# Helix against helix: designing a minibinder for SlyX

An arginine juts from a long helical stretch of the Pirellulaceae protein SlyX, a positive charge set among glutamines, with valines, leucines and methionines strung out on either side. This is the surface that our 81-residue minibinder faces.

The target sequence: MADQSELTQRLIELEIQLAHVQRAYDHLNEVVTEQAMRQDRMHAALKSMKEKMSELKAGKESTQDPLDEKPPHY

The starting binder: SNEVAREVREDLRYQRRMIREAERRKADLEREAADPGLSETSKVLLRIQIALVEGAKQLLENNLAENESQLEEVLELLADA

Folding the sequences together gives this model.
């Protein structure tokens, strides 16, 4: 049977551990929220870069079309 | 542009740093949980913390892998241009 001092020590240890659990939970919430915003920004940035590269490639091919004398593309 | 590429690289570095920090934190928690003097309640609370850290790490890893794949697509387009 634990005495009063031992029970007090165990309560303090549990309170510290519970604070750590809350801190870990808060950290996960921060990661979820921040990653949602960062992923949206990252996807938009990468999509914009892909669209620009595709436009440059399409413009390069269109420039070649007016010169029907060029060899066929293989 | 250079500004967009810089933002992409900065976000990738941030994600990698966060993953390393989660790995370090998980390793520290596992070391604490290995103490044979712990009560069963303390072990459960440590296991909950480990699960929360692992959840954050897995989200970051999944996002990093997706972002790296998307960046490879951009680099392939650049090589073709």
């Amino acid at each position: 049977m634990a005495d009063q001092s031992e029970l007090t020590q165990r309560l303090i240890e549990l309170e510290i551990q519970l604070a750590h659990v809350q801190r870990a939970y808060d950290h996960l919430n921060e990661v979820v929220t921040e990653q949602a915003m960062r992923q949206d920004r990252m996807h938009a940035a990468l999509k914009s870069m892909k669209e620009k590269m595709s436009e440059l490639k399409a413009g390069k091919e269109s420039t070649q079309d007016p010169l029907d004398e060029k060899p066929p593309h293989y | 542009s250079n500004e967009v590429a810089r933002e992409v690289r900065e976000d990738l570095r941030y994600q990698r740093r966060m993953i390393r920090e989660a790995e370090r934190r998980k390793a520290d928690l596992e070391r604490e949980a290995a103490d044979p003097g712990l009560s069963e309640t303390s072990k459960v609370l440590l296991r909950i913390q480990i699960a929360l850290v692992e959840g954050a790490k897995q989200l970051l890893e999944n996002n990093l892998a997706e972002n790296e794949s998307q960046l490879e697509e951009v680099l392939e387009l650049l090589a073709d241009a």

Every structure and every change in binding described here comes from computer prediction, with nothing measured at the bench.

The binder lays two helices against SlyX. The first covers the region around target Arg38 and Met42, while the second runs from target Leu14 to Met53. Each variant makes one substitution in the running best, which at first is the starting design.

## The first helix

What does arginine do in place of binder Tyr14? The tyrosine hydrogen-bonds to target Glu34 and rests against both it and Arg38.

Prediction: The substitution is predicted to be harmful. The arginine still touches target Arg38, but this puts like charges side by side. Repulsion, together with the lost Glu34 contact, is the likely cost.

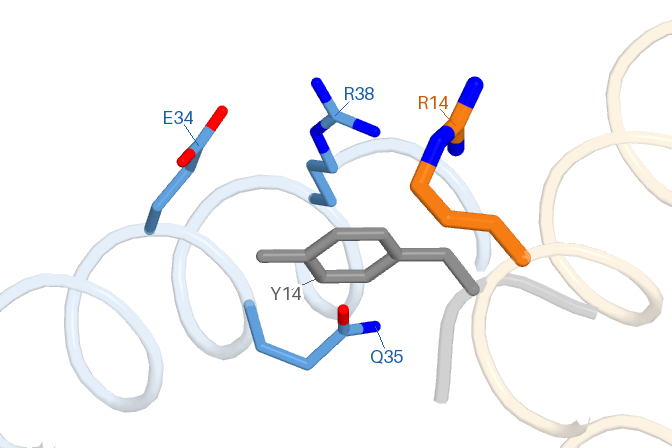
Arginine (orange) in place of binder Tyr14 (gray), with target Glu34, Gln35 and Arg38 in blue. In every panel, a dashed line is a polar contact in that particular model; some don't hold up in repeat predictions, and the text doesn't count them.

How does isoleucine fare in place of binder Val8, which nestles against target Met42 and Leu46?

Prediction: Computed binding is about the same, and valine stays. Isoleucine keeps target Met42 but loses Leu46, so its extra carbon seems to buy nothing.

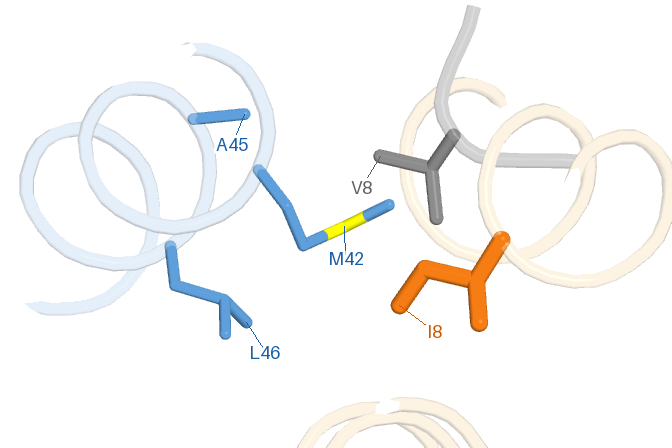
Isoleucine in place of binder Val8, beside target Met42, Ala45 and Leu46.

What about leucine in place of binder Arg25, a residue that only grazes target Arg23?

Prediction: Expected binding is far weaker, and the binder can no longer be placed reliably on the target. So faint an original contact does not explain so large a loss.

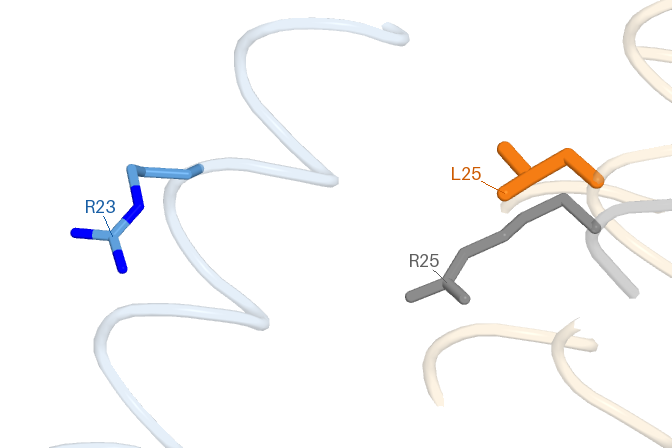
Leucine in place of binder Arg25, near target Arg23.

## Along the second helix

What happens with valine in place of binder Asn63? The asparagine forms a hydrogen bond with target Gln35 and lies against Gln39.

Prediction: Modelled binding is weaker. Valine touches both target glutamines, but its side chain cannot hydrogen-bond to either. This spot appears to prefer a polar partner for their amide groups.

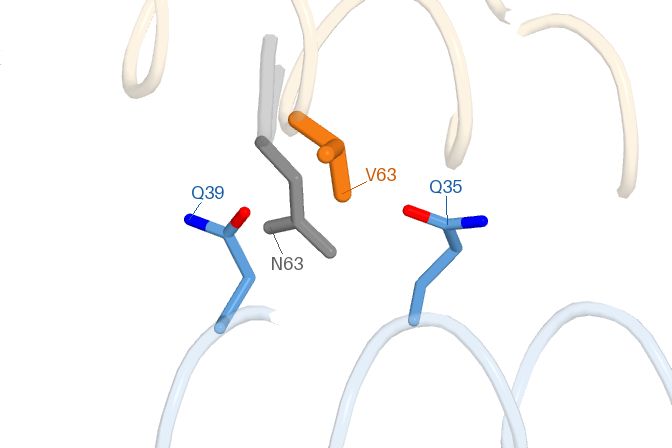
Valine in place of binder Asn63, with target Gln35 and Gln39.

And leucine in place of binder Gln70, which leans on target Leu46 and hydrogen-bonds to Lys50?

Prediction: This change is predicted to be harmful. Leucine sits against target His43 and Leu46, and the bond to Lys50 is gone. The new packing probably fails to repay that loss and others elsewhere, including binder Leu71's contact with target Leu46.

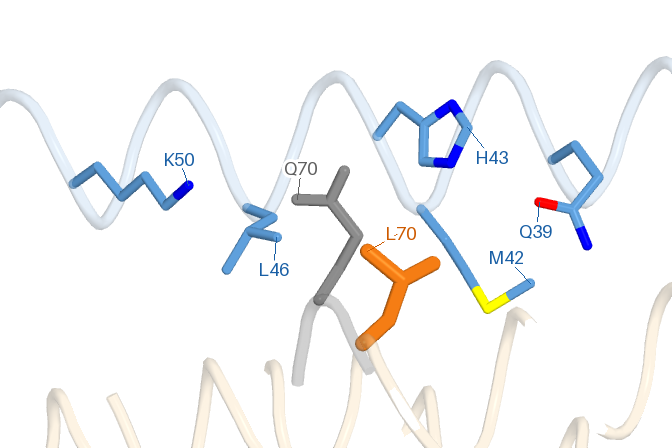
Leucine in place of binder Gln70, with target His43, Leu46 and Lys50 among its neighbours.

How does leucine do in place of binder Asn63, the residue that bonds to target Gln35 and touches Gln39?

Prediction: It is predicted to be very harmful, leaving no dependable arrangement of the complex to inspect. Like valine, leucine lacks the amide needed for the hydrogen bond, and its greater bulk may also crowd the target glutamines.

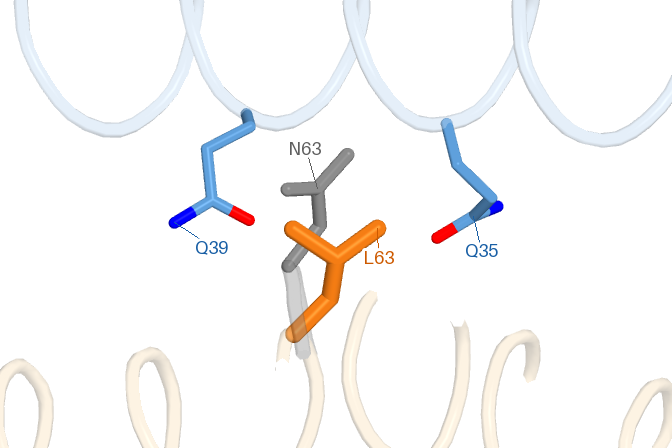
Leucine in place of binder Asn63, with target Gln35 and Gln39.

What comes of methionine in place of binder Leu59? The leucine fits against target Val31, Val32 and Gln35.

Prediction: Binding is computed to be weaker. Methionine keeps target Val32 and Gln35 but loses Val31, and binder Gln49 and Leu52 slip off target Ala24. A slender, flexible chain may brace this stretch less well than leucine does.

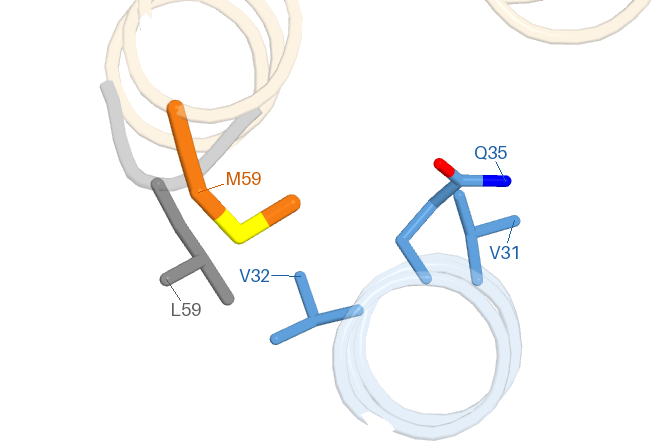
Methionine in place of binder Leu59, facing target Val31, Val32 and Gln35.

## Both helices, from the target's valines to its methionines

What does methionine do in place of binder Val8, the neighbour of target Met42 and Leu46?

Prediction: The result is weaker predicted binding. Methionine touches only target Met42. Isoleucine does the same without penalty, so losing Leu46 cannot be the whole explanation. The cost of holding a flexible chain still may contribute.

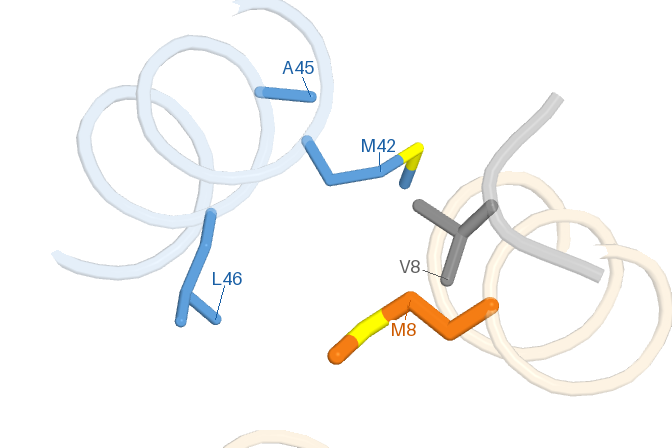
Methionine in place of binder Val8, beside target Met42, Ala45 and Leu46.

How about tryptophan in place of binder Leu59, at its contact with target Val31, Val32 and Gln35?

Prediction: The swap is predicted to be harmless but no improvement, so leucine stays. The ring covers target Val32, Gln35 and Ala36, while binder Met18 picks up target Val31. This added packing may offset hydrogen bonds lost by binder Tyr14 and Gln15.

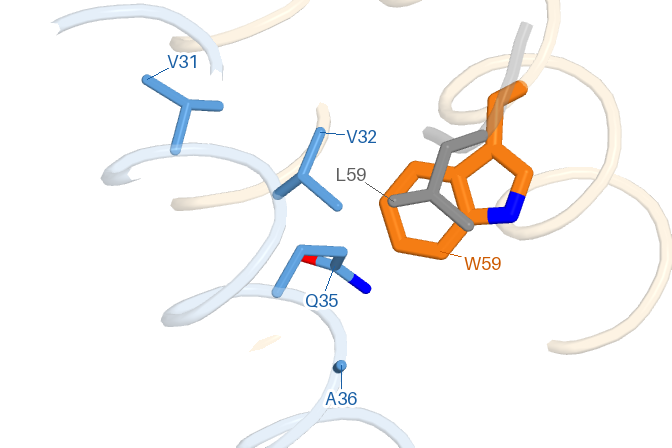
Tryptophan in place of binder Leu59, facing target Val31, Val32, Gln35 and Ala36.

What follows from tyrosine in place of binder Asp11? The aspartate forms salt bridges with target Arg38 and Arg41 and touches Met42.

Prediction: Modelled binding is essentially unchanged, and the variant is set aside. Tyrosine lies against target Arg38 and Met42 and hydrogen-bonds to Gln35 and Gln39. These contacts seem to make up for the missing salt bridges.

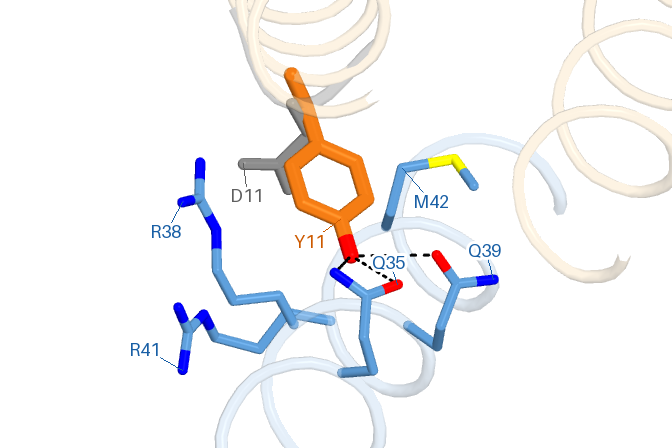
Tyrosine in place of binder Asp11, with target Gln35, Arg38, Gln39, Arg41 and Met42.

What is the effect of valine in place of binder Leu78, which rests on target Met53?

Prediction: The substitution is predicted to be neutral and is not kept. Valine still reaches target Met53, which suggests that a shorter side chain suffices here.

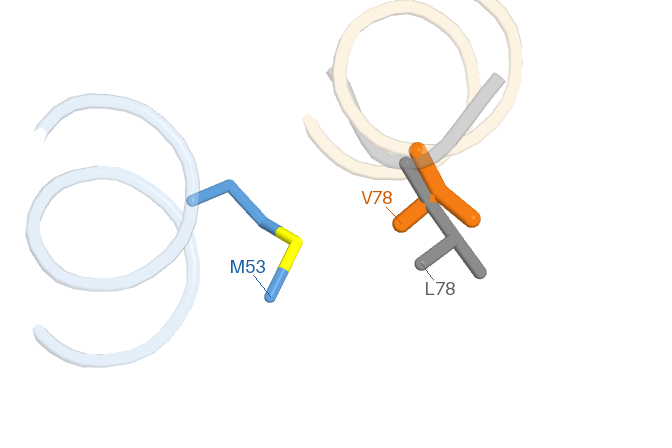
Valine in place of binder Leu78, next to target Met53.

How does glutamate fare in place of binder Asp11, which pairs with target Arg38 and Arg41 and touches Met42?

Prediction: Computed binding is stronger, and this variant becomes the running best. Glutamate keeps the salt bridge to target Arg38 and packs along both Arg38 and Met42. Its extra methylene may let it combine charge pairing with a closer fit. That reading is tentative, since the bridge to target Arg41 disappears, binder Tyr14 leaves target Glu34, and binder Gln15 loses its bond to target Gln35.

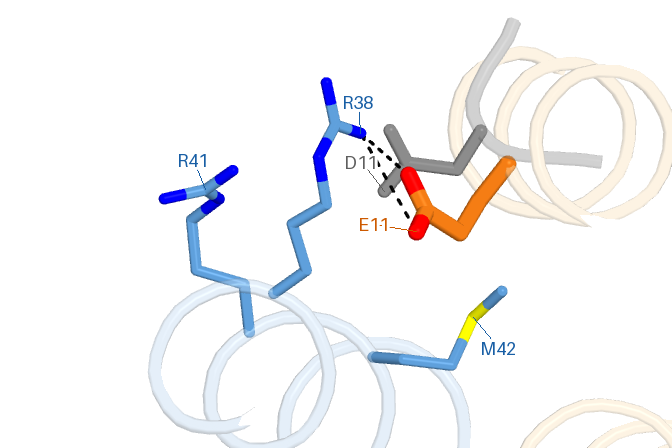
Glutamate in place of binder Asp11, with target Arg38, Arg41 and Met42.

## The end of the second helix

With Glu11 carried forward, what does leucine do in place of binder Val74? The valine contacts target Met49 and Lys50.

Prediction: Expected binding holds level, so valine remains. Leucine keeps target Met49 and exchanges Lys50 for Leu46, apparently an even trade.

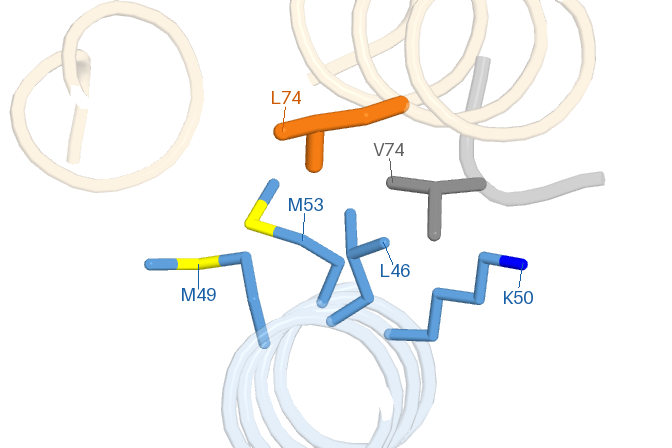
Leucine in place of binder Val74, near target Leu46, Met49, Lys50 and Met53.

What about threonine in place of binder Leu78, against target Met53?

Prediction: This is predicted to be harmless, with no gain to carry forward. Threonine also touches target Met53. Together with the valine variant, it suggests that this position tolerates both a smaller side chain and some polarity.

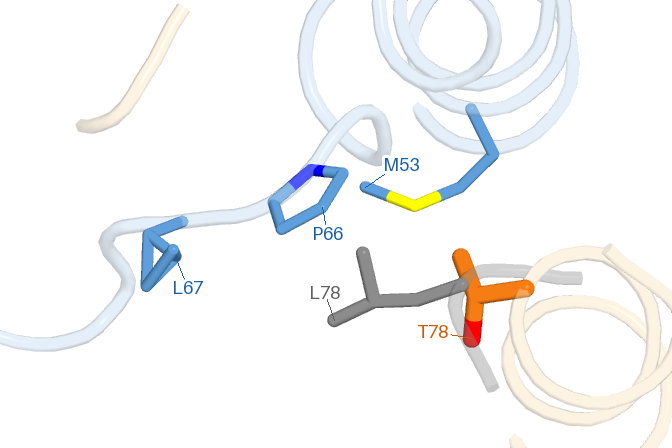
Threonine in place of binder Leu78, with target Met53, Pro66 and Leu67.

What happens with phenylalanine in place of binder Asp80? In the running best, the aspartate makes a salt bridge with target Lys57.

Prediction: There is little change in predicted binding, and aspartate stays. The ring merely brushes target Lys57. The lost bridge probably contributes little, as is common for charge pairs at the edge of an interface.

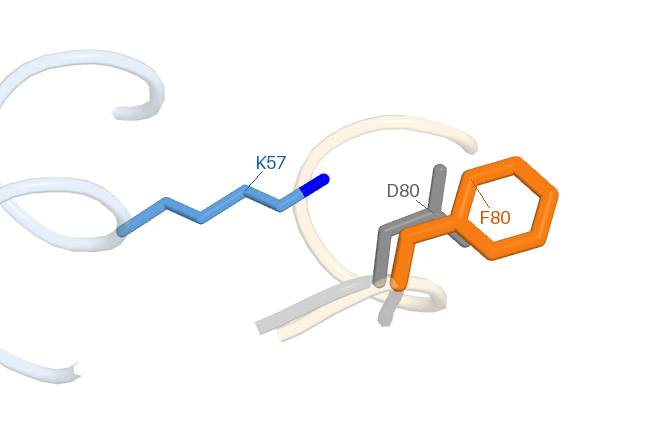
Phenylalanine in place of binder Asp80, near target Lys57.

## The first helix and the tail

What does lysine do in place of binder Glu11, which pairs with target Arg38 and lies along it and Met42?

Prediction: Binding is expected to be far weaker, and no trustworthy binding geometry emerges. The likely cause is charge reversal, which replaces an attraction with a positive charge next to target Arg38 and Arg41.

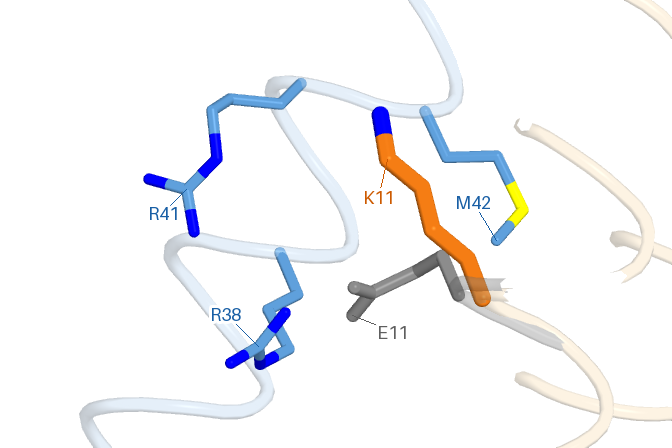
Lysine in place of binder Glu11, with target Arg38, Arg41 and Met42.

How does aspartate fare in place of binder Ala81, the tail residue that only just reaches target Lys60?

Prediction: The change is predicted to be neutral and is not adopted. Aspartate finds no lasting partner on the target, perhaps because the end of the chain is too mobile to hold a salt bridge.

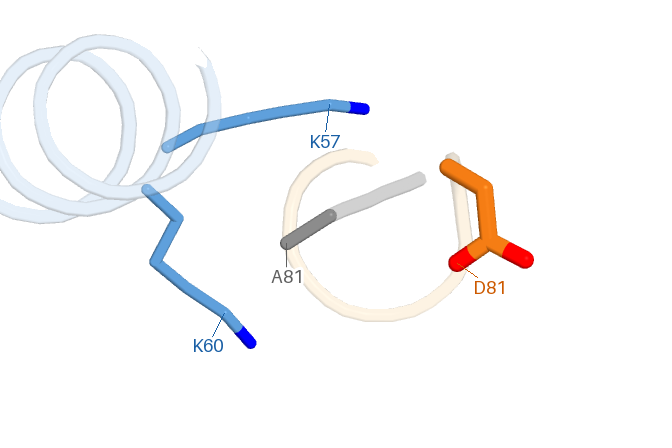
Aspartate in place of binder Ala81, with target Lys57 and Lys60.

What comes of phenylalanine in place of binder Val8? In the running best, the valine touches target Met42, Leu46 and Met49.

Prediction: The substitution is predicted to be helpful, and it joins Glu11 in the running best. The ring settles against target Met42 and Leu46, while binder Leu77 and Leu78 take up contact with target Met49. Binder Gln15 also regains its hydrogen bond to target Gln35. A broad, rigid ring may cover this hydrophobic patch better than the aliphatic side chains do, although the isoleucine and methionine variants lack Glu11, so the comparison is imperfect.

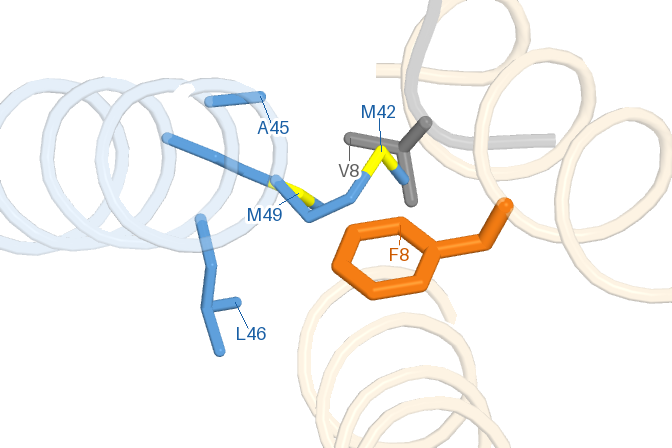
Phenylalanine in place of binder Val8, beside target Met42, Ala45, Leu46 and Met49.

## The whole interface

The best design overall has phenylalanine in place of Val8 and glutamate in place of Asp11. Its predicted binding is far stronger than that of the starting design, and its interface is modelled with confidence.

The final sequence: SNEVAREFREELRYQRRMIREAERRKADLEREAADPGLSETSKVLLRIQIALVEGAKQLLENNLAENESQLEEVLELLADA

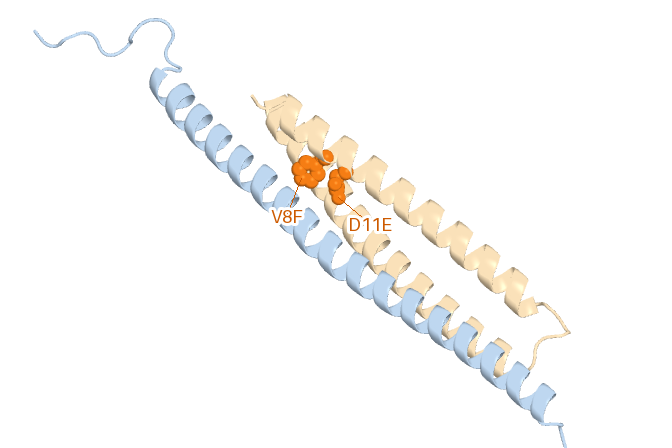
The whole final complex, with the target in pale blue, the binder in pale orange, and binder Phe8 and Glu11 as orange spheres.

What does SlyX want from a binder? The predictions favor a close fit around target Arg38, Met42 and Leu46: phenylalanine at binder position 8 for the hydrophobic patch, and glutamate at position 11 to pair with the arginine while packing beside it. They also favor keeping tyrosine at binder position 14 and arginine at 25, which in the final complex hydrogen-bonds to target His27.

On the second helix, the predictions favor asparagine at binder position 63, opposite target Gln35 and Gln39, and glutamine over leucine at binder position 70. Binder position 59 does about equally well with leucine or tryptophan against the target's valine patch. Binder positions 74, 78, 80 and 81 tolerate the substitutions tried but gain nothing from them.

The choices to avoid, by these predictions, are positive charge at binder positions 11 and 14, methionine at 8 and 59, and aliphatic side chains in place of the polar ones at 25, 63 and 70.